# Reshaping a minibinder against a Rap1a immunity protein domain

The surface this binder covers is a largely nonpolar stretch of target helices, bordered by charged side chains and by loops rich in proline, glycine and serine. The target is a Rap1a immunity protein domain-containing protein from Pseudomonadota.

Target sequence: MTKWTYARVLPPLLAAPFLCAMAPGDMSVAAFLARASSLERLGPLALATPQGNQLKGEVIAAGKRYKARIDADRKAGRRTTSCPPESGSLSPDEWLAHLRRYPVQVRKSVSVYSAFDALMKKRYPCPA

Starting binder, 88 residues: QSRIERLYRRMFLYIILQLFWYAYVFGDGDDDDDLERFFERQLRRMESYIPRLLQSEDPDDVEEALEEEMEELAEELRARARRRRRRR

Here is the predicted structure of the unmutated complex.
């Protein structure tokens, strides 16, 4: 078994309608909030479920995309969108509060990646 | 007690959100084994907090300990990034 067998698209007939045709890395804020809320009843066991692994994959994809964008801007000599430290931390309360600041009507149109990018801009602005 | 329940219910997000930073630090590498090992270690650390939550009357103390753990993990990630370029 490879480490990425959980990334394979398994049962496409039923999972696709529930995810509104979102590919990995394209999950909306609305979908993240709904999935996280439903998983809270499982507590730490959420991480042993396919739904919890979906959230794990979305966050990993967001981190990789954010790094790739920062690296590309730096190599091109462009200003980066934010100036993060080498590493940091983010609590669930801070993350969920950030997501909930998006108006309900907008949440379906904002990706988790875009929300992370906006949070990084807020927390780690670049000097003028 | 509703604070304790909220913390317990959201502990999985502490681990998942650390993976944003892991991916930022190592995101261009093919270190999937290291990612899974980091993830499993965070699961075990989370398991150690469950008895404290069940025994502790003060959720603020447990939340502070989790925040300190998050800062220690950020420092660990920085140290691992420095070592990675040396094949160790």
């Amino acid at each position: 078994m490879t480490k990425w067998t959980y990334a394979r698209v398994l049962p496409p007939l039923l999972a696709a309608p529930f995810l509104c045709a979102m590919a990995p890395g394209d999950m909306s804020v609305a979908a993240f909030l709904a999935r996280a809320s439903s998983l809270e009843r499982l507590g730490p066991l959420a991480l042993a479920t396919p739904q919890g692994n979906q959230l794990k994959g979305e966050v990993i994809a967001a981190g990789k995309r954010y790094k790739a964008r920062i690296d590309a801007d730096r190599k091109a000599g462009r200003r980066t969108t934010s100036c993060p430290p080498e590493s940091g931390s983010l609590s669930p309360d801070e993350w969920l509060a950030h997501l909930r600041r998006y108006p309900v009507q907008v949440r379906k149109s904002v990706s988790v990646y875009s929300a992370f990018d906006a949070l990084m801009k807020k927390r780690y602005p670049c000097p003028a | 007690q509703s604070r304790i329940e909220r913390l317990y219910r959201r502990m999985f997000l502490y681990i998942i959100l650390q993976l944003f930073w892991y991916a930022y630090v190592f995101g261009d590498g093919d270190d999937d084994d290291d990612l899974e090992r980091f993830f499993e270690r965070q699961l075990r650390r989370m398991e150690s907090y469950i008895p404290r939550l069940l025994q502790s009357e003060d959720p603020d103390d447990v939340e502070e300990a989790l925040e300190e753990e998050m800062e220690e993990l950020a420092e660990e990630l920085r140290a691992r990034a420095r070592r990675r370029r040396r094949r160790r």

The binder lays its first helix along this surface, with its second and third helices touching the edges. Every structure and every change in binding described here is computed, not measured.

Each step mutates the running best, initially the starting design, and is compared with it. Mutated residues always belong to the binder, and the partners they touch belong to the target.

## Step 1: L13→A, F20→H, W21→Q, D32→L

Binder L13 rests on target F32, P92 and L96. F20 lies against A62, G63, Y66, F116 and M120, while W21 meets the P84–S89 loop, M120 and Y124. D32 has no steady partner. What do these mutations do together?

Result: The variant is a far poorer predicted binder, with no reliable pose. Shrinking or polarizing several large nonpolar side chains probably undermines the interface, though their separate effects are unknown.

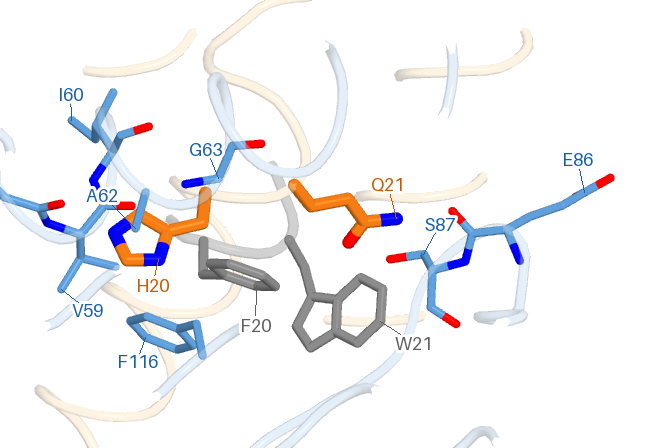
W21→Q and F20→H, overlaid on the earlier pose near target V59, G63, S87 and F116, with old side chains gray, new ones orange and target residues blue. Here and below, any dashes link polar atoms that lie close in one sampled model; the description keeps to bonds found in a majority of the models.

## Step 2: L17→F, F20→L, L35→W, M70→S

Binder L17 sits against target L90, P92, W95 and F116, near F20's site. L35 touches I60, and M70 grazes S89. How does the redistributed bulk fare?

Result: The modelled interaction gets much weaker, and the binder cannot be placed confidently. Most of these swaps stay nonpolar, suggesting that shape also matters.

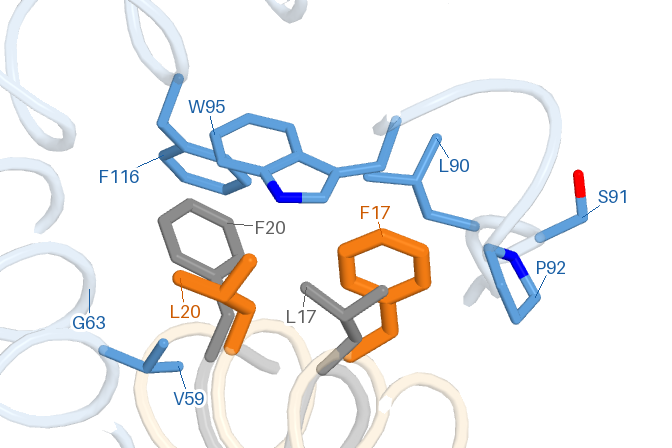
L17→F and F20→L beside target V59, L90, P92, W95 and F116.

## Step 3: F20→L, F39→W

Binder F20 spans target A62, G63, Y66, F116 and M120, and F39 leans on L47 and K56. What if one shrinks while the other grows?

Result: The pair is predicted to diminish binding. W39 keeps the same partners, but L20 reaches only V59, A62 and F116. Leucine probably fills this site less well than a flat ring, although tryptophan may share the blame.

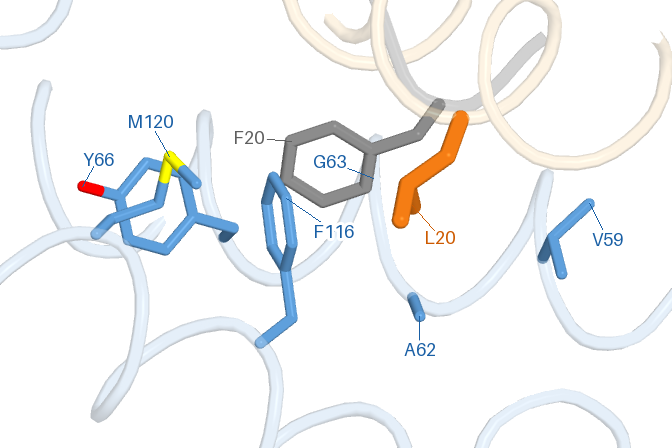
F20→L among target V59, A62, Y66, F116 and M120.

## Step 4: F12→I, E71→T

Binder F12 touches target A36, L39, E40, A46 and L47, while E71 hydrogen-bonds to S89. How do two β-branched replacements compare?

Result: Predicted binding is essentially unchanged, and the starting design stays. I12 retains L39, A46 and L47, while T71 loses steady contact. Neither the ring nor that hydrogen bond seems essential here.

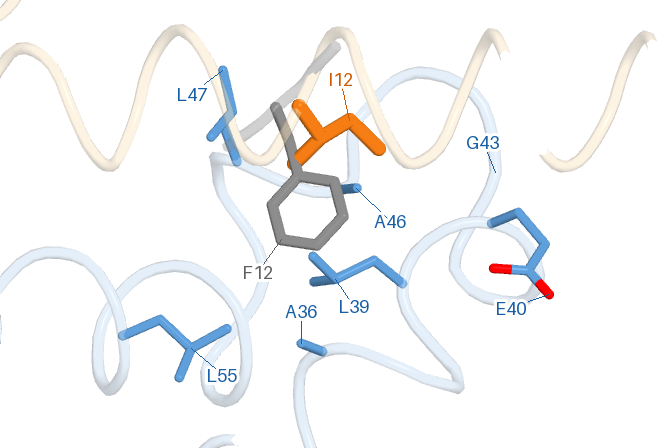
F12→I near target A36, L39, A46 and L47.

## Step 5: R9→E, R78→A

Binder R9 lies against target E40. R78 touches E86 and hydrogen-bonds to the S87 backbone. What follows from replacing both arginines?

Result: This is a better predicted binder and becomes the running best, carrying both mutations forward. E9 sits beside the like-charged E40, A78 only brushes E86 and S87, and binder F12 exchanges E40 for G43. These contacts do not explain the gain.

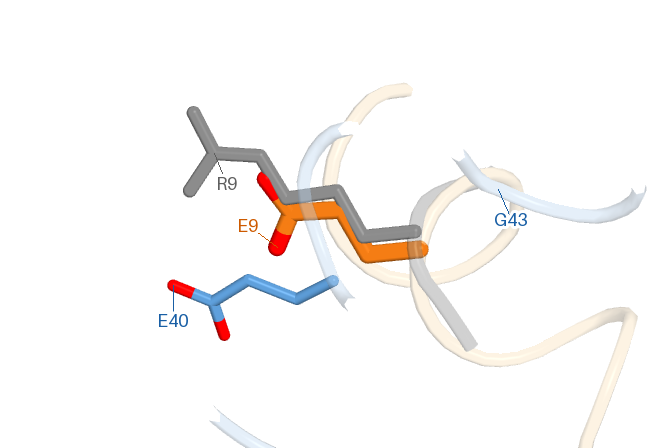
R9→E next to target E40 and G43.

## Step 6: Y24→F, L43→V

Binder Y24 rests on target Y66, K67 and P84, and L43 skims P44 and L47. Does trimming them matter?

Result: The modelled interaction holds about level, so neither mutation is kept. F24 has the same partners, and V43 still grazes L47. The ring at position 24 appears to do the work without its hydroxyl.

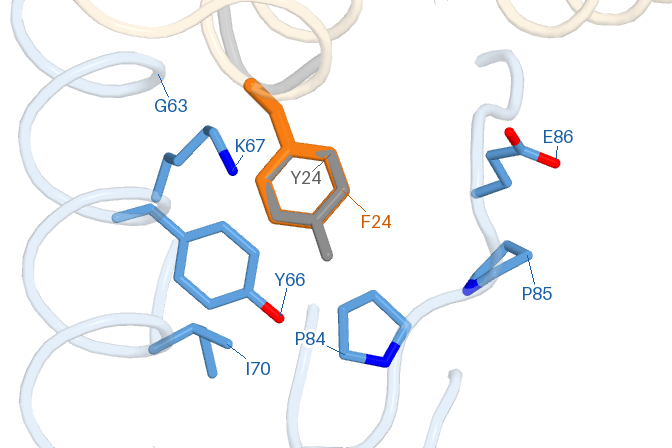
Y24→F beside target Y66, K67 and P84.

## Step 7: E9→D, M11→L, L13→Q, Y14→Q

Binder E9 adjoins target E40, M11 touches P44, L13 meets F32, P92 and L96, and Y14 lies on P92. How does a more polar helix face perform?

Result: Predicted binding is greatly diminished. D9 and Q14 keep their partners, but L11 loses contact. Q13 hydrogen-bonds to E40 and W95 while giving up F32. Placing an amide in this oily site plausibly costs more than those bonds repay, though that mutation is not isolated.

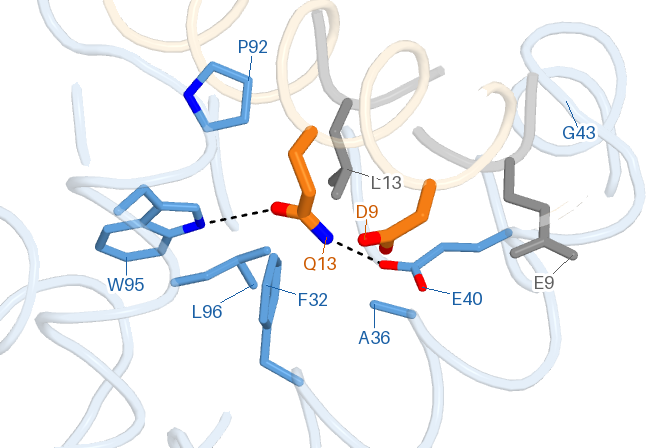
L13→Q and E9→D near target F32, E40, P92, W95 and L96.

## Step 8: I50→E, E67→L

Binder I50 touches target P44, and E67 barely reaches S91. What happens when nonpolar and acidic character trade places?

Result: The modelled interaction gets far weaker. E50 leaves P44, and L67 remains marginal at S91. So little contact changes that the binder's own helix packing may be involved, but this is conjecture.

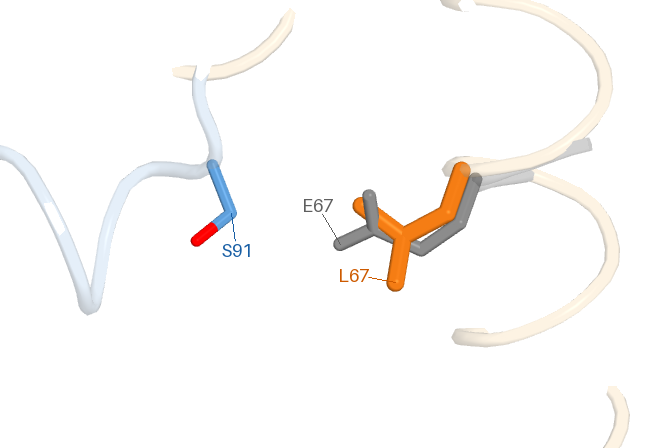
E67→L beside target S91.

## Step 9: E9→R, F12→I, S56→I, A74→N

Binder E9 neighbors target E40, and F12 covers A36, L39, G43, A46 and L47. S56 has no steady partner, while A74 touches G88 and makes a backbone hydrogen bond to S87. Which way does this set move the prediction?

Result: It yields a much poorer predicted binder. R9 forms a salt bridge with E40 but approaches the like-charged R100. N74 hydrogen-bonds to the G88 backbone, I56 stays unengaged, and I12 holds only L47. Since step 4 tolerates I12, the loss probably depends on the surrounding changes.

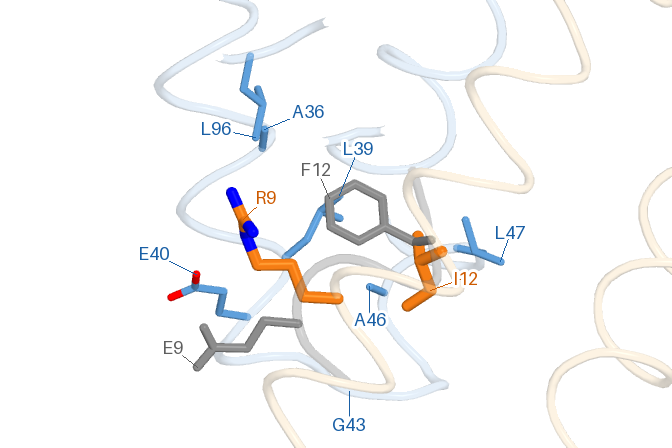
F12→I and E9→R near target L39, E40, A46 and L47.

## Step 10: F12→V, L17→E, W21→N, Y24→V

These binder residues run along the first helix: F12 by target L39 and L47, L17 by W95 and F116, W21 by M120 and Y124, and Y24 by Y66 and P84. What is the effect of replacing them all?

Result: The combination is predicted to diminish binding severely, and no dependable pose emerges. Removing the rings while putting a charge into a nonpolar site likely leaves too little to anchor the helix.

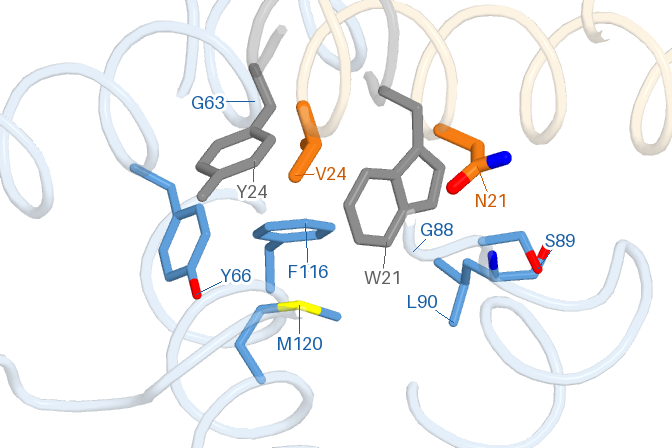
W21→N and Y24→V near target Y66, G88, S89 and M120.

## Step 11: E9→A, R10→Q

Binder E9 sits by target E40. R10 touches P92 and L96 and forms a salt bridge with D93, though it lies near the positive R100. What does neutralizing both do?

Result: The modelled interaction gets weaker. A9 touches L39 and E40, while Q10 merely grazes P92. Losing arginine's salt bridge and long packing surface may outweigh any relief from repulsion.

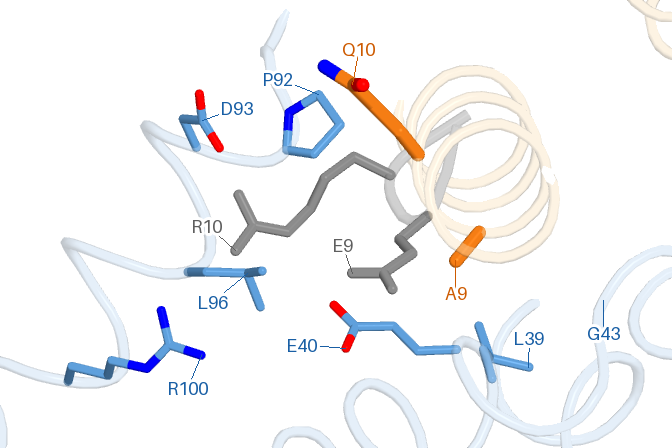
R10→Q and E9→A near target E40, P92, D93, L96 and R100.

## Step 12: W21→N, R85→N

Binder W21 spreads across target P85, S87, G88, S89, M120 and Y124, and R85 forms a salt bridge with E86. How do asparagines compare?

Result: The design becomes a far poorer predicted binder. N21 reaches only S89, and N85 touches E86 without the charge pairing. The missing indole surface is the likelier cause, although the salt bridge goes too.

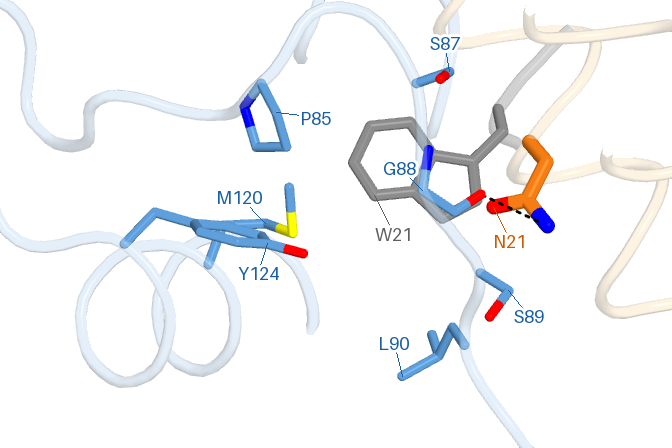
W21→N among target P85, S89, M120 and Y124.

## Step 13: R10→V, F12→Y, F20→I, F39→M

Binder R10 pairs with target D93, F12 lies by L39 and L47, F20 by Y66 and F116, and F39 by L47 and K56. Where do these mutations lead?

Result: Predicted binding drops sharply, leaving no trustworthy pose. No single cause can be assigned, but every variant lacking the phenylalanine at position 20 has lost ground.

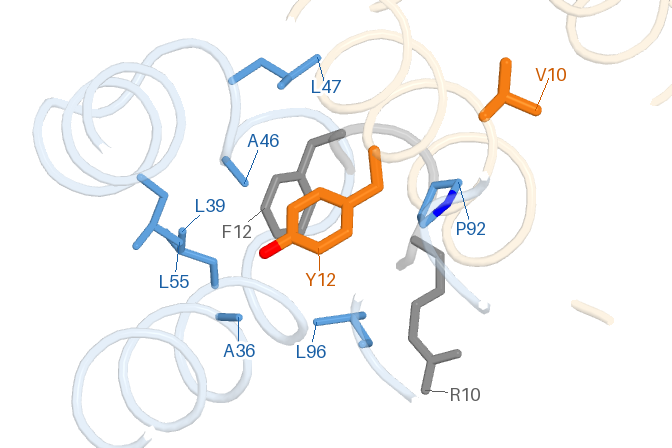
F12→Y and R10→V near target L39, L47, P92 and L96.

## Step 14: F12→N, Q18→N, F39→A, A74→N

Binder F12 and F39 both rest on target L47, with F39 also on K56. Q18 skims G88 and S89, and A74 meets S87 and G88. What comes of three asparagines and an alanine?

Result: The set is predicted to diminish binding. N12 retains only L47, and A39 loses steady contact. N18 hydrogen-bonds to the L90 backbone and N74 touches S89, which apparently cannot make up for the lost aromatic packing.

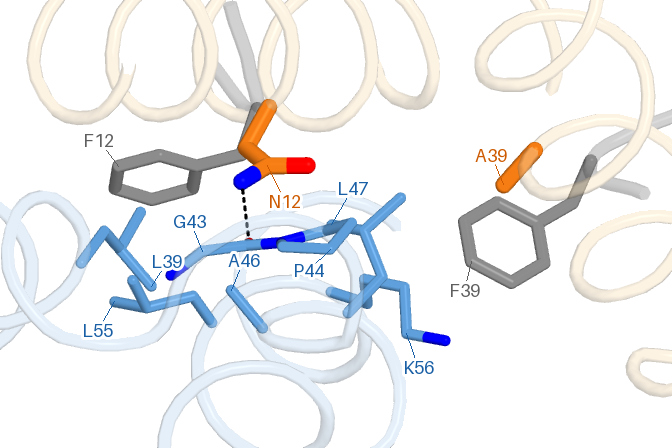
F12→N and F39→A around target L39, L47 and K56.

## Step 15: Y14→N, I16→L, D30→A, M70→Q

Binder Y14 lies on target P92, and I16 sits among L47, L55, K56 and V59. D30 has no steady partner, while M70 brushes S89. How does this combination fare?

Result: The modelled interaction gets stronger, and all four mutations enter the running best. N14 and L16 keep their partners, A30 makes a backbone hydrogen bond to K64, and Q70 settles against S89 and L90. The added edge contacts may help, as may leucine's preference for helices, but the credit cannot be divided.

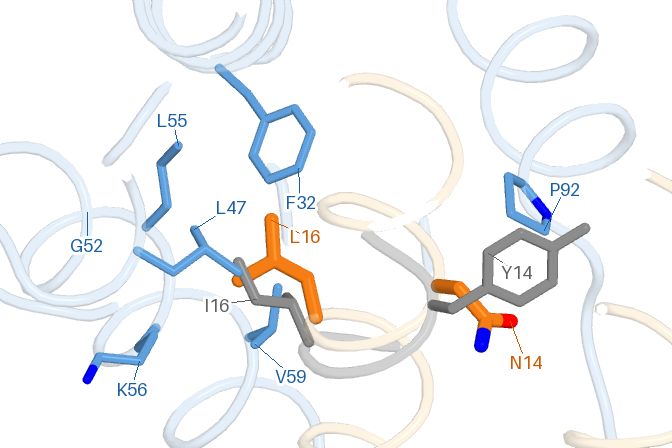
I16→L and Y14→N near target L47, L55, K56, V59 and P92.

## Step 16: F39→N, Q70→M

Binder F39 covers target L47 and K56, and Q70 touches S89 and L90. What happens with an amide at 39 and methionine back at 70?

Result: This is a much poorer predicted binder. N39 hardly reaches its partners, M70 has no steady contact, and binder L19 loses target I60. Both flanks seem to loosen. The smaller drop with A39 in step 14 cautions against blaming the missing ring alone.

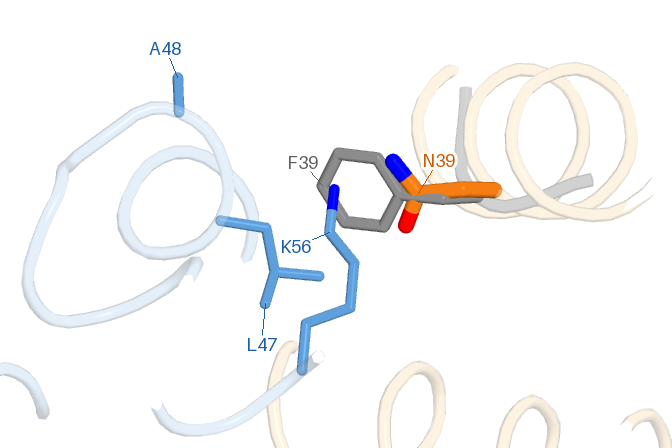
F39→N beside target L47, A48 and K56.

## Step 17: I15→V, L43→Y, E63→Q, L66→N

Binder I15 touches target L47, while L43 has no steady partner. E63 hydrogen-bonds to S91 beside the like-charged D93, and L66 grazes P92. What is the net effect?

Result: These mutations are predicted to diminish binding greatly. Y43 gains L47, but V15, Q63 and N66 make no steady contact. The lost packing and hydrogen bond may count for more than the repulsion removed.

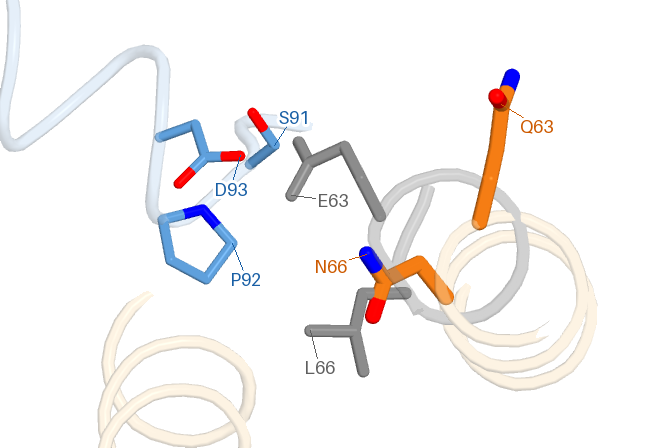
E63→Q and L66→N near target S91, P92 and D93.

## Step 18: L17→I, V25→G

Binder L17 nestles against target L90, S91, P92, W95 and F116, and V25 touches S87. How do an isomer and a glycine perform?

Result: The modelled interaction gets far weaker. I17 keeps only L90 and P92, and G25 just skims K67 and E86. Isoleucine's earlier branching probably shortens its reach toward the aromatic residues, while glycine may also destabilize the helix.

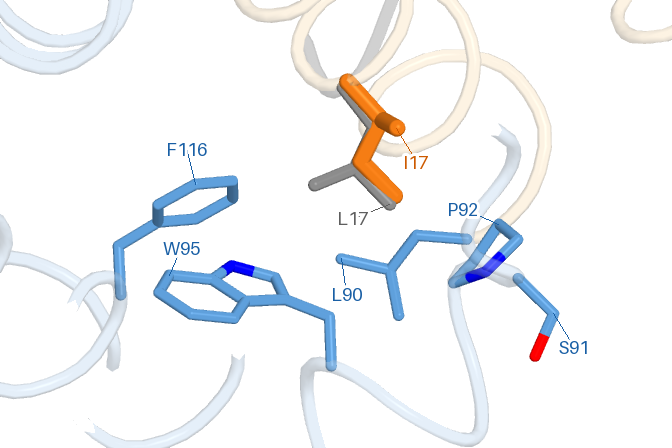
L17→I among target L90, P92, W95 and F116.

## The overall best

The best design comes from step 15 and carries R9→E, Y14→N, I16→L, D30→A, M70→Q and R78→A. It is a far better predicted binder than the start, with a confidently modelled interface.

Final sequence: QSRIERLYERMFLNILLQLFWYAYVFGDGADDDDLERFFERQLRRMESYIPRLLQSEDPDDVEEALEEEQEELAEELAARARRRRRRR

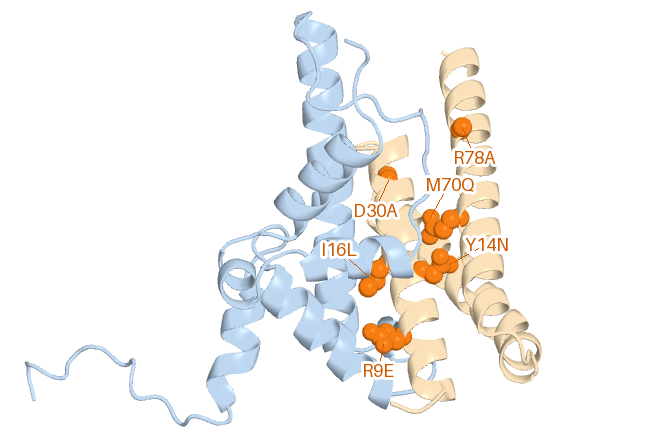
The final complex, with the target pale blue, the binder pale orange and side chains that differ from the start as orange spheres.

## What this target wants

The predictions favor a continuous nonpolar face on the binder's first helix. L13 meets target F32 and L96, L16 meets L47, L55 and V59, and L17 reaches W95 and F116. Aromatic rings follow: F20 against A62 and F116, W21 against the S87–S89 loop, M120 and Y124, and tyrosine or phenylalanine at 24 against Y66. Binder position 12 takes phenylalanine or, in one setting, isoleucine.

Around that face, the favored design has binder F39 on target L47, R10 paired with D93, E63 bonded to S91, and Q70 along S89 and L90.

The predictions disfavor small or polar replacements at binder positions 13, 17, 20 and 21, and even nonpolar reshaping at 17 and 20. A new hydrogen bond or salt bridge seems a poor trade for lost packing. Because every mutation comes with others, these preferences remain inferences.